# Side-chain substitutions in a minibinder against Q56419

The binder covers a broad surface of its target, the protein with UniProt accession Q56419. Helices near the start of the target chain present leucines and valines among charged side chains, while adjoining loops supply prolines, arginines and a phenylalanine. The binder has 104 residues arranged in four helices. All structures and outcomes here are computed, and none is confirmed by experiment.

Target sequence: MEGRTLEEVQEEVFKRHGVLVPKKELEDLAKALEEAGLLLTEKVEARLKEEEEKLKRERPMRLAGLSYPEGEREARAFLEAFRASYPGEGEEARVLLMPHLEPSRVPEVYGAALAALEKTPPPERIYLVGVAHRPLKEKAAALPVPFQTPFGPALPDLPALQALDALLPFELFNTPLAFREEHSLELPLFFLKGRFPEARVLPLLVARRSPELGEALKVVLRDFPGLLVLAVDLSHVGPRFGDTPLTRTLAEEARRRDLGFLERLAEGEPEAALAFLGANPTRIDGVEVVASLLPLLRERKGKVLAHRLDLEAPTLSAVGAGTLVL

Starting binder: SMEEKIRELAEKLAKLAQELAELASQGEDPEELEKKMEEFIRVVLELYELTKEMNNPEAEYWLEMTIELVWEFLDAFREGNVEDAVEKLLYIAEAADMLAEALS

A model of the two together, with the target as the first chain:
Amino acid sequence: MEGRTLEEVQEEVFKRHGVLVPKKELEDLAKALEEAGLLLTEKVEARLKEEEEKLKRERPMRLAGLSYPEGEREARAFLEAFRASYPGEGEEARVLLMPHLEPSRVPEVYGAALAALEKTPPPERIYLVGVAHRPLKEKAAALPVPFQTPFGPALPDLPALQALDALLPFELFNTPLAFREEHSLELPLFFLKGRFPEARVLPLLVARRSPELGEALKVVLRDFPGLLVLAVDLSHVGPRFGDTPLTRTLAEEARRRDLGFLERLAEGEPEAALAFLGANPTRIDGVEVVASLLPLLRERKGKVLAHRLDLEAPTLSAVGAGTLVL
Amino acid sequence: SMEEKIRELAEKLAKLAQELAELASQGEDPEELEKKMEEFIRVVLELYELTKEMNNPEAEYWLEMTIELVWEFLDAFREGNVEDAVEKLLYIAEAADMLAEALS
Repeated sequence: MEGRTLEEVQEEVFKRHGVLVPKKELEDLAKALEEAGLLLTEKVEARLKEEEEKLKRERPMRLAGLSYPEGEREARAFLEAFRASYPGEGEEARVLLMPHLEPSRVPEVYGAALAALEKTPPPERIYLVGVAHRPLKEKAAALPVPFQTPFGPALPDLPALQALDALLPFELFNTPLAFREEHSLELPLFFLKGRFPEARVLPLLVARRSPELGEALKVVLRDFPGLLVLAVDLSHVGPRFGDTPLTRTLAEEARRRDLGFLERLAEGEPEAALAFLGANPTRIDGVEVVASLLPLLRERKGKVLAHRLDLEAPTLSAVGAGTLVL
Repeated sequence: SMEEKIRELAEKLAKLAQELAELASQGEDPEELEKKMEEFIRVVLELYELTKEMNNPEAEYWLEMTIELVWEFLDAFREGNVEDAVEKLLYIAEAADMLAEALS
């Protein structure tokens, strides 16, 4: 590694992982940054500051017209089409694990979540726990504002959020900008708000495992009962995630790892589920969420309703998605 | 150690990402921009090779985030969205700083 040229390092990476960043592309990148010119970074920083101030009041839709319809009528039809893609029946959920992957790529997995919601009494509130895809200042965060949806605003449960904040060793309301583009909340929320239009929401993000969060939520849920939703994806395999190109064998292994993890969660054994991953190396998006929420997952038995390993042929990569009720 | 090597690369990546953003904002050194971009990608590729060498969960989290942000940076550029590419550089700088801190 020491003393290697860019060309030499790139050749080795290409042979092992199939990843290439051509020199022409590097030259084009540098030229594009140069041509965008003076004040571009200042313009970006000013826009982000303005959006941060807006996020202190509300979180607007970012994926309407892209991942789901913007109009309410079309959005209801979209929900019904997704439910129809899963022919099975759901089960009542006290805890629901569902994906945050692009809905059109795993329609029956979202359909299974809708089937579970059909069997679930309308909750007063939903604890929606996603995965932070931007840096957080702390291990976890919340944004105590309305989240816009085609079905109207999802209102925050302020008393429950304030109770949670009071129990944590860090300020819970710490990184508004991390919520701006966070699809791990927006995509599941579309389905949840469509089914439970009266429920308030606790929109939570986990960056890194926080045992404190799980203990605090256990206390808050006693005083503020509701539905707990883990909005997480499963295996991440292939070059997009630092692995070798996906093969049929690697895809089968990823599927077995996802199902083994979900089945152990369904047995009420979240520590065993995490230990299973340590014995079978994998990159699972939801590990930090599960590891944070152990007190809420122990001894809760349930059922795996659906799973798909979504193959991304152009990148020779895949992402797993599942629906689990506890 | 392997962790020390990763920490040094992360510190270098954070500096490079910030410098690229600053040079773009100043707009005055095309040769310097090209050199920095090449060095930035070289460091990214070195870190990419080390993704499976991590045995520190906090550092593994930050390394994964850094790698994903780099893919988003490249995608923004390939889509012609230079403002979004600069935004990603700012996030890359922050994530790489956190990676380095996790290994300190």

Each variant is made from, and compared with, the running best, initially the starting binder. Residues belong to the binder unless assigned to the target.

## 1. A24S

A24, in helix 1, rests against target L33. The A24S variant should bind about as well as the running best, which stays in place. Serine keeps the contact, suggesting that this site tolerates a small polar group.

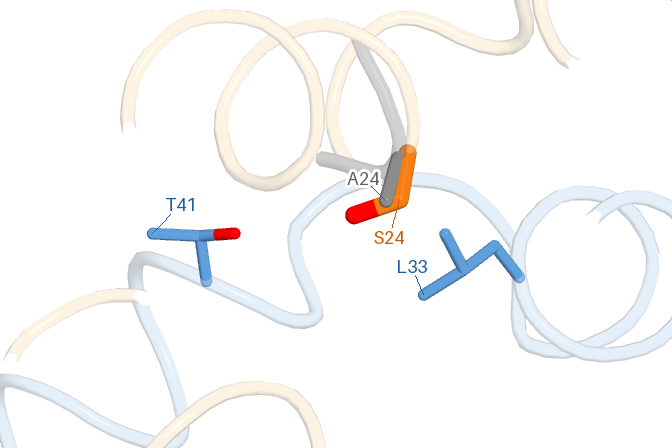
A24S beside target L33 and T41, with the old side chain gray, the new one orange and target residues blue. These views use one predicted model apiece and draw its polar contacts as dashes; the text goes by what most predictions agree on, which may be fewer bonds.

## 2. M54K

M54 lies in a loop and makes no lasting contact with the target. With M54K, the binder is predicted to hold the target less firmly, and the substitution is dropped. The lysine sits near target R283, so repulsion between positive charges is a plausible cause.

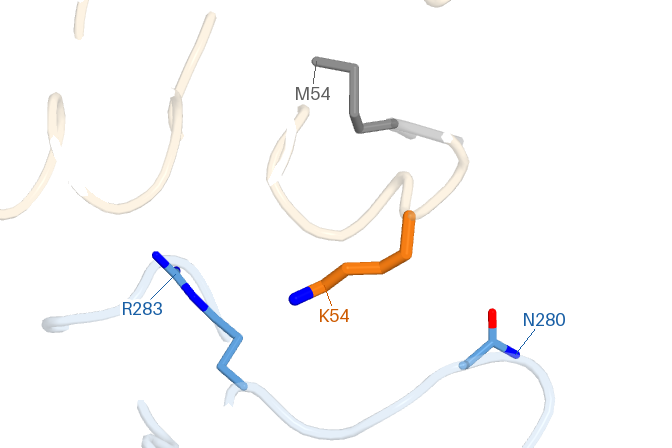
M54K with target N280 and R283.

## 3. S25G

S25, in helix 1, only grazes the target stretch from G37 to T41. For S25G, predicted binding is essentially unchanged, and serine stays. Glycine brushes target L33, E34, G37 and L38; the serine side chain apparently contributes little.

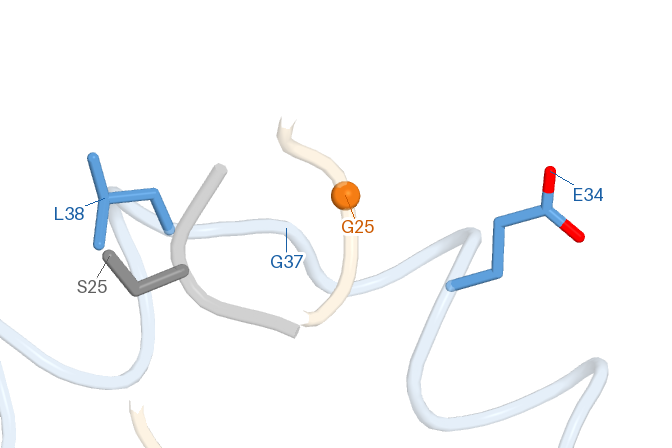
S25G near target E34, G37 and L38, with the old binder superimposed on the new pose.

## 4. M37L, E38M and E64Q

In helix 2, M37 lies against target L26 and L29, and E38 against target L6. In helix 3, E64 forms a salt bridge with target R283. The M37L, E38M and E64Q variant should bind more tightly, and it becomes the running best.

L37 retains its neighbours and adds target A30, while M38 meets target L6 and K23. Q64 gives up the salt bridge and just reaches target F241. A better hydrophobic fit along helix 2 may explain the gain, although no substitution is tested separately.

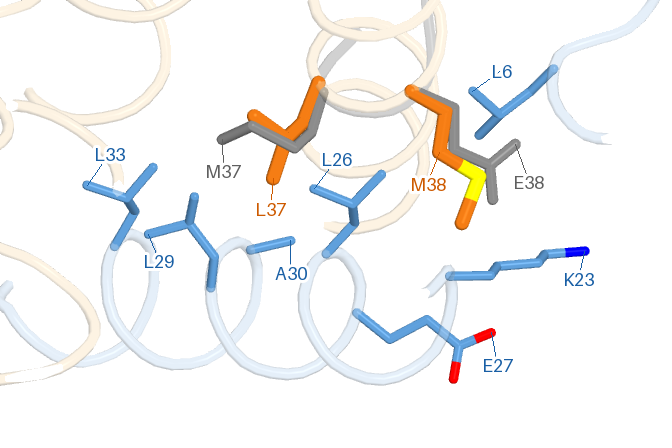
M37L and E38M among target L6, K23, L26, L29 and A30.

## 5. E34K, R42K and M98R

In helix 2, E34 touches target A30 and the similarly charged target E27, while R42 lies against target T5 and L6. M98, in helix 4, grazes target R208. With E34K, R42K and M98R, the binder is expected to hold the target far less firmly, and the variant is discarded.

K34 makes only glancing contacts, K42 pairs with target E2 but approaches the positive target R4, and R98 hydrogen-bonds to the backbone of target L136. The binder shifts, and L37 loses target L26. Disturbed packing of helix 2 may be responsible, but this variant cannot single out a substitution.

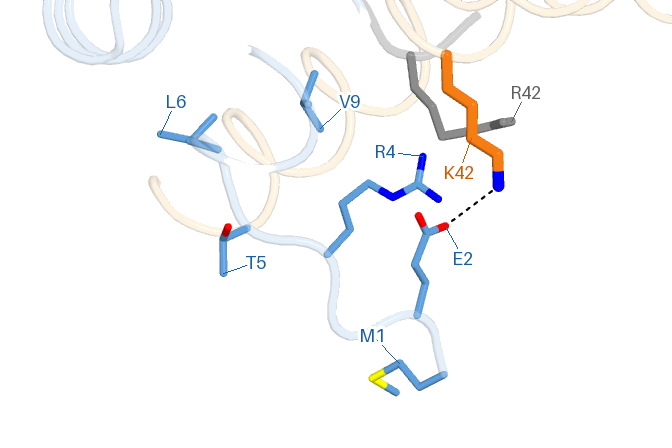
R42K with target E2, R4, T5 and L6.

## 6. T51D and E60D

The loop residue T51 touches target G242 and hydrogen-bonds to its backbone; E60, in helix 3, has no regular target partner. For T51D with E60D, predicted binding improves, and both are carried forward.

Neither aspartate contacts the target consistently, so their own contacts do not explain the gain. Elsewhere, R42 meets target V9, I67 meets target F241, and the Y48 backbone hydrogen-bonds to target H17, which suggests an indirect effect.

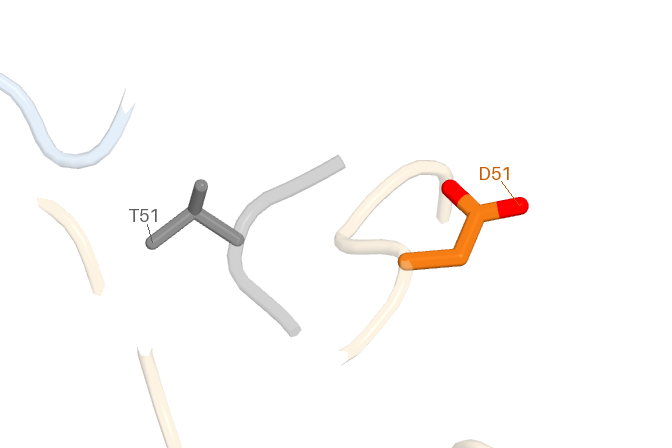
T51D, with the old binder superimposed on the new pose and no target residue near enough to draw.

## 7. L90N

L90, in helix 4, lightly touches target T41, V44 and E45. The L90N variant should bind far less tightly than the running best, so leucine stays.

Asparagine finds no stable partner, and helix 1 rearranges its hydrogen bonds, losing those to target L39, T41 and E42 while gaining others to target G37 and L38. Despite its faint contact, leucine may provide nonpolar support that positions this edge of the binder.

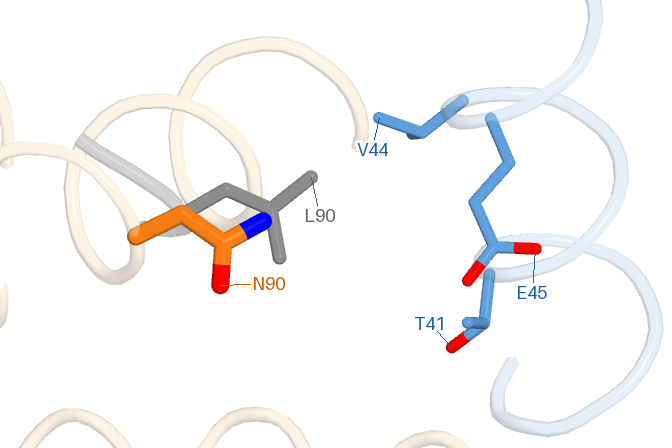
L90N beside target T41, V44 and E45.

## 8. S25G, L33I and M65L

S25 now shares a backbone hydrogen bond with target L39 and also bonds to target E42. L33, in helix 2, contacts target L33 and E34, and M65, in helix 3, covers target H133, R134 and P135. With S25G, L33I and M65L, the binder is predicted to hold the target about as firmly, and none is retained.

G25 keeps the backbone bond and adds one to target T41, I33 gains target A30, and L65 loses target R134. The changes may each be mild, or they may offset one another.

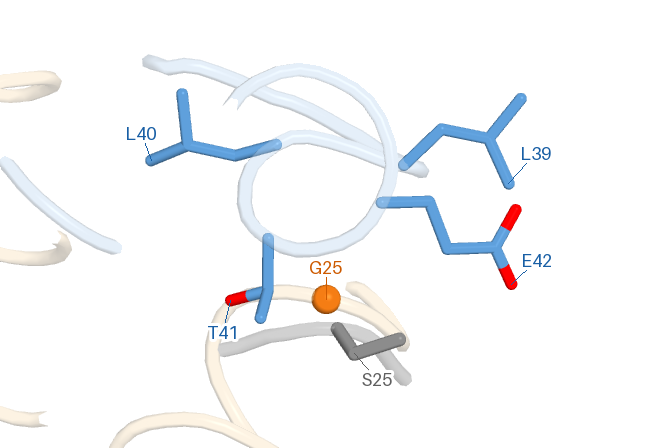
S25G alongside target L39, L40, T41 and E42.

## 9. D84K and M98R

In helix 4, D84 sits near the negative charge of target E181, and M98 has no persistent contact. For D84K with M98R, modelled binding remains about level, leaving the running best in place.

K84 removes the like-charge pairing but hardly reaches target E181. R98 bonds to the backbone of target L136 while approaching target R208, so repulsion may cancel the benefit.

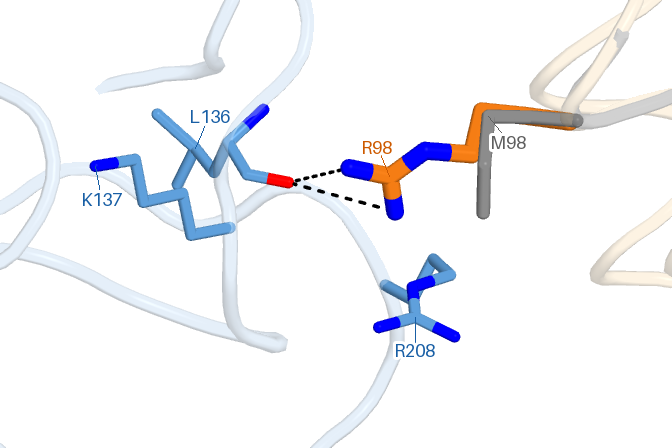
M98R with target L136, K137 and R208.

## 10. E31D, N55D and L90M

E31 in helix 2 and N55 in a loop lack regular target partners, while L90 skims target T41, V44 and E45. The E31D, N55D and L90M variant should bind far less tightly, and it is set aside.

Neither aspartate engages the target, and M90 only brushes target V44 and E45. As with L90N, S25 loses its bonds to target L39 and E42. The parallel suggests that leucine's branched shape matters as well as its hydrophobicity, though the aspartates could share the blame.

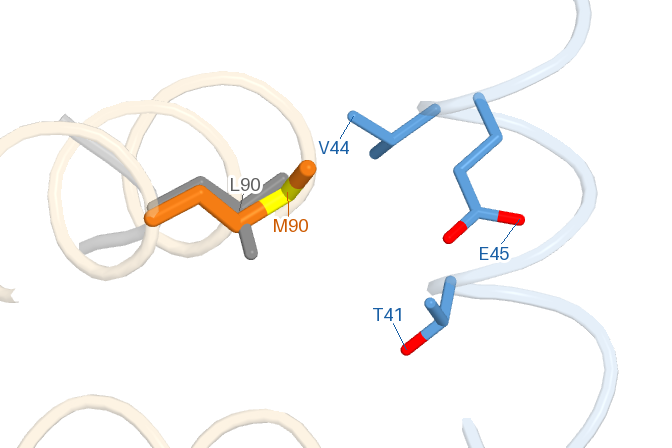
L90M beside target T41, V44 and E45.

## 11. E34K

E34 lies against target E27 and A30, placing like charges close together. With E34K alone, the binder is expected to hold the target about as firmly, and glutamate stays.

Lysine touches the same residues without forming a salt bridge, so charge seems to matter little here. Since M98R is also tolerated in variant 9, suspicion for the loss in variant 5 falls on R42K or on the combination, although the backgrounds differ.

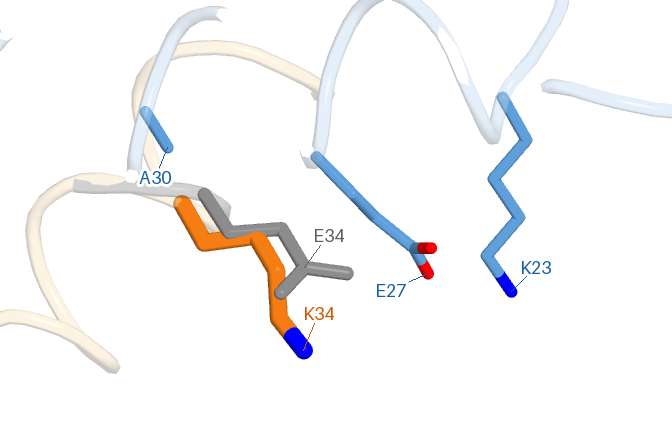
E34K near target K23, E27 and A30.

## 12. E28S and M98R

The loop residue E28 just reaches target E34, and M98 has no lasting partner. For E28S with M98R, predicted binding improves slightly, making this the running best.

S28 remains marginal to the interface, and R98 again bonds to the backbone of target L136 near target R208. R42 and W71 gain hydrogen bonds to the backbones of target R4 and P239, respectively. Removing a negative charge near target E34 may help, but neither substitution is isolated, and the other variants containing M98R show no gain.

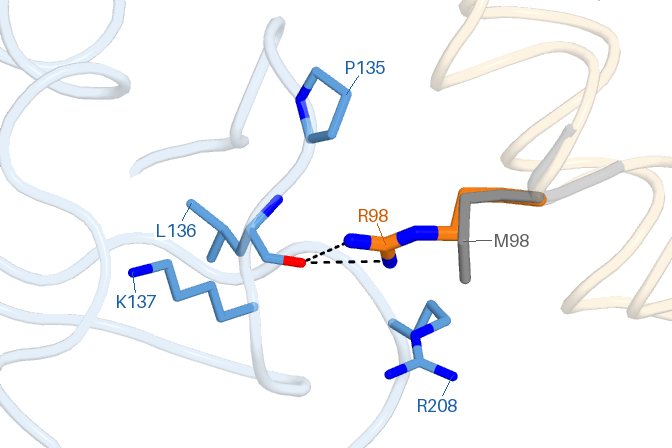
M98R among target P135, L136, K137 and R208.

## 13. E72W and V86L

E72, in helix 3, forms a salt bridge with target R134, and V86, in helix 4, nestles against target L40, T41 and V44. With E72W and V86L, the binder is predicted to hold the target far less firmly, and both are dropped.

W72 lies against target H133, R134 and H183 but cannot replace the charge pair. L86 moves to target L39, the pose changes, and binder L33 loses its contacts. The missing salt bridge, the extra bulk, or both could account for the loss.

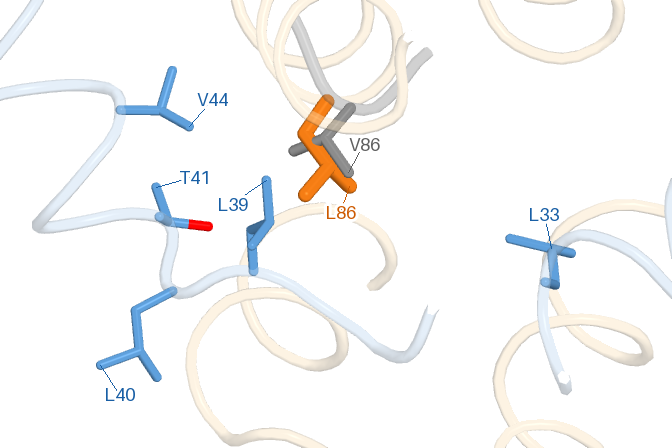
V86L with target L33, L39, L40, T41 and V44.

## 14. K52L, E68L and A95F

The loop residue K52 hydrogen-bonds to the backbone of target G242, E68 in helix 3 rests on target F241, and A95 in helix 4 grazes target P135. The K52L, E68L and A95F variant should bind far less tightly, and it is not kept.

The binder can no longer be placed reliably, so its new contacts cannot be interpreted. Replacing charged or small residues with large hydrophobic ones may spoil the fit against the target loops.

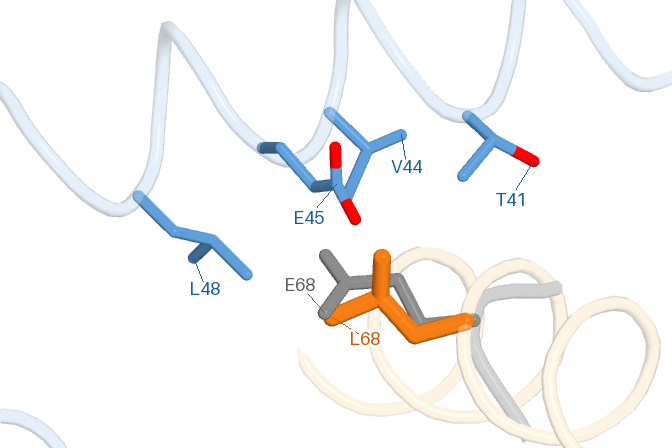
E68L with target T41, V44, E45 and L48, the old binder superimposed on the new pose.

## The final design and what the predictions favor

Variant 12 is the best overall, carrying E28S, M37L, E38M, T51D, E60D, E64Q and M98R. Its interface is modelled with confidence, and its predicted binding is far better than that of the starting binder.

Final binder: SMEEKIRELAEKLAKLAQELAELASQGSDPEELEKKLMEFIRVVLELYELDKEMNNPEADYWLQMTIELVWEFLDAFREGNVEDAVEKLLYIAEAADRLAEALS

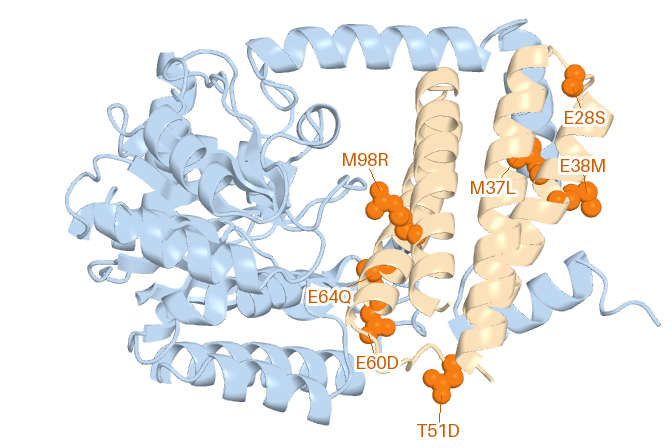
The final complex, with the target pale blue, the binder pale orange and side chains that differ from the start as orange spheres.

The predictions favor a nonpolar face on helix 2, where L33, L37, M38, I41 and L45 cover the target's early helices. Aromatic residues extend the interface: Y48 and W71 lie between target V19 and the loop around target P239, F77 meets target L29, and W62 and Y91 meet target P135. Salt bridges join E58 to target R208, E72 to target R134, and E87 to target R47 and R180. Most of these positions are never varied, so their roles rest on modelled contacts alone.

The comparisons favor leucine at position 90 and, less certainly, arginine at 42, glutamate at 72 and the compact valine at 86. Positions 24 and 25 tolerate the small residues tried, and position 34 accepts either charge. The predictions disfavor lysine at 54, near target R283, and the joint introduction of large hydrophobic residues at 52, 68 and 95. They also favor caution at the margins of the interface, where a residue with little direct contact may still position those that carry it.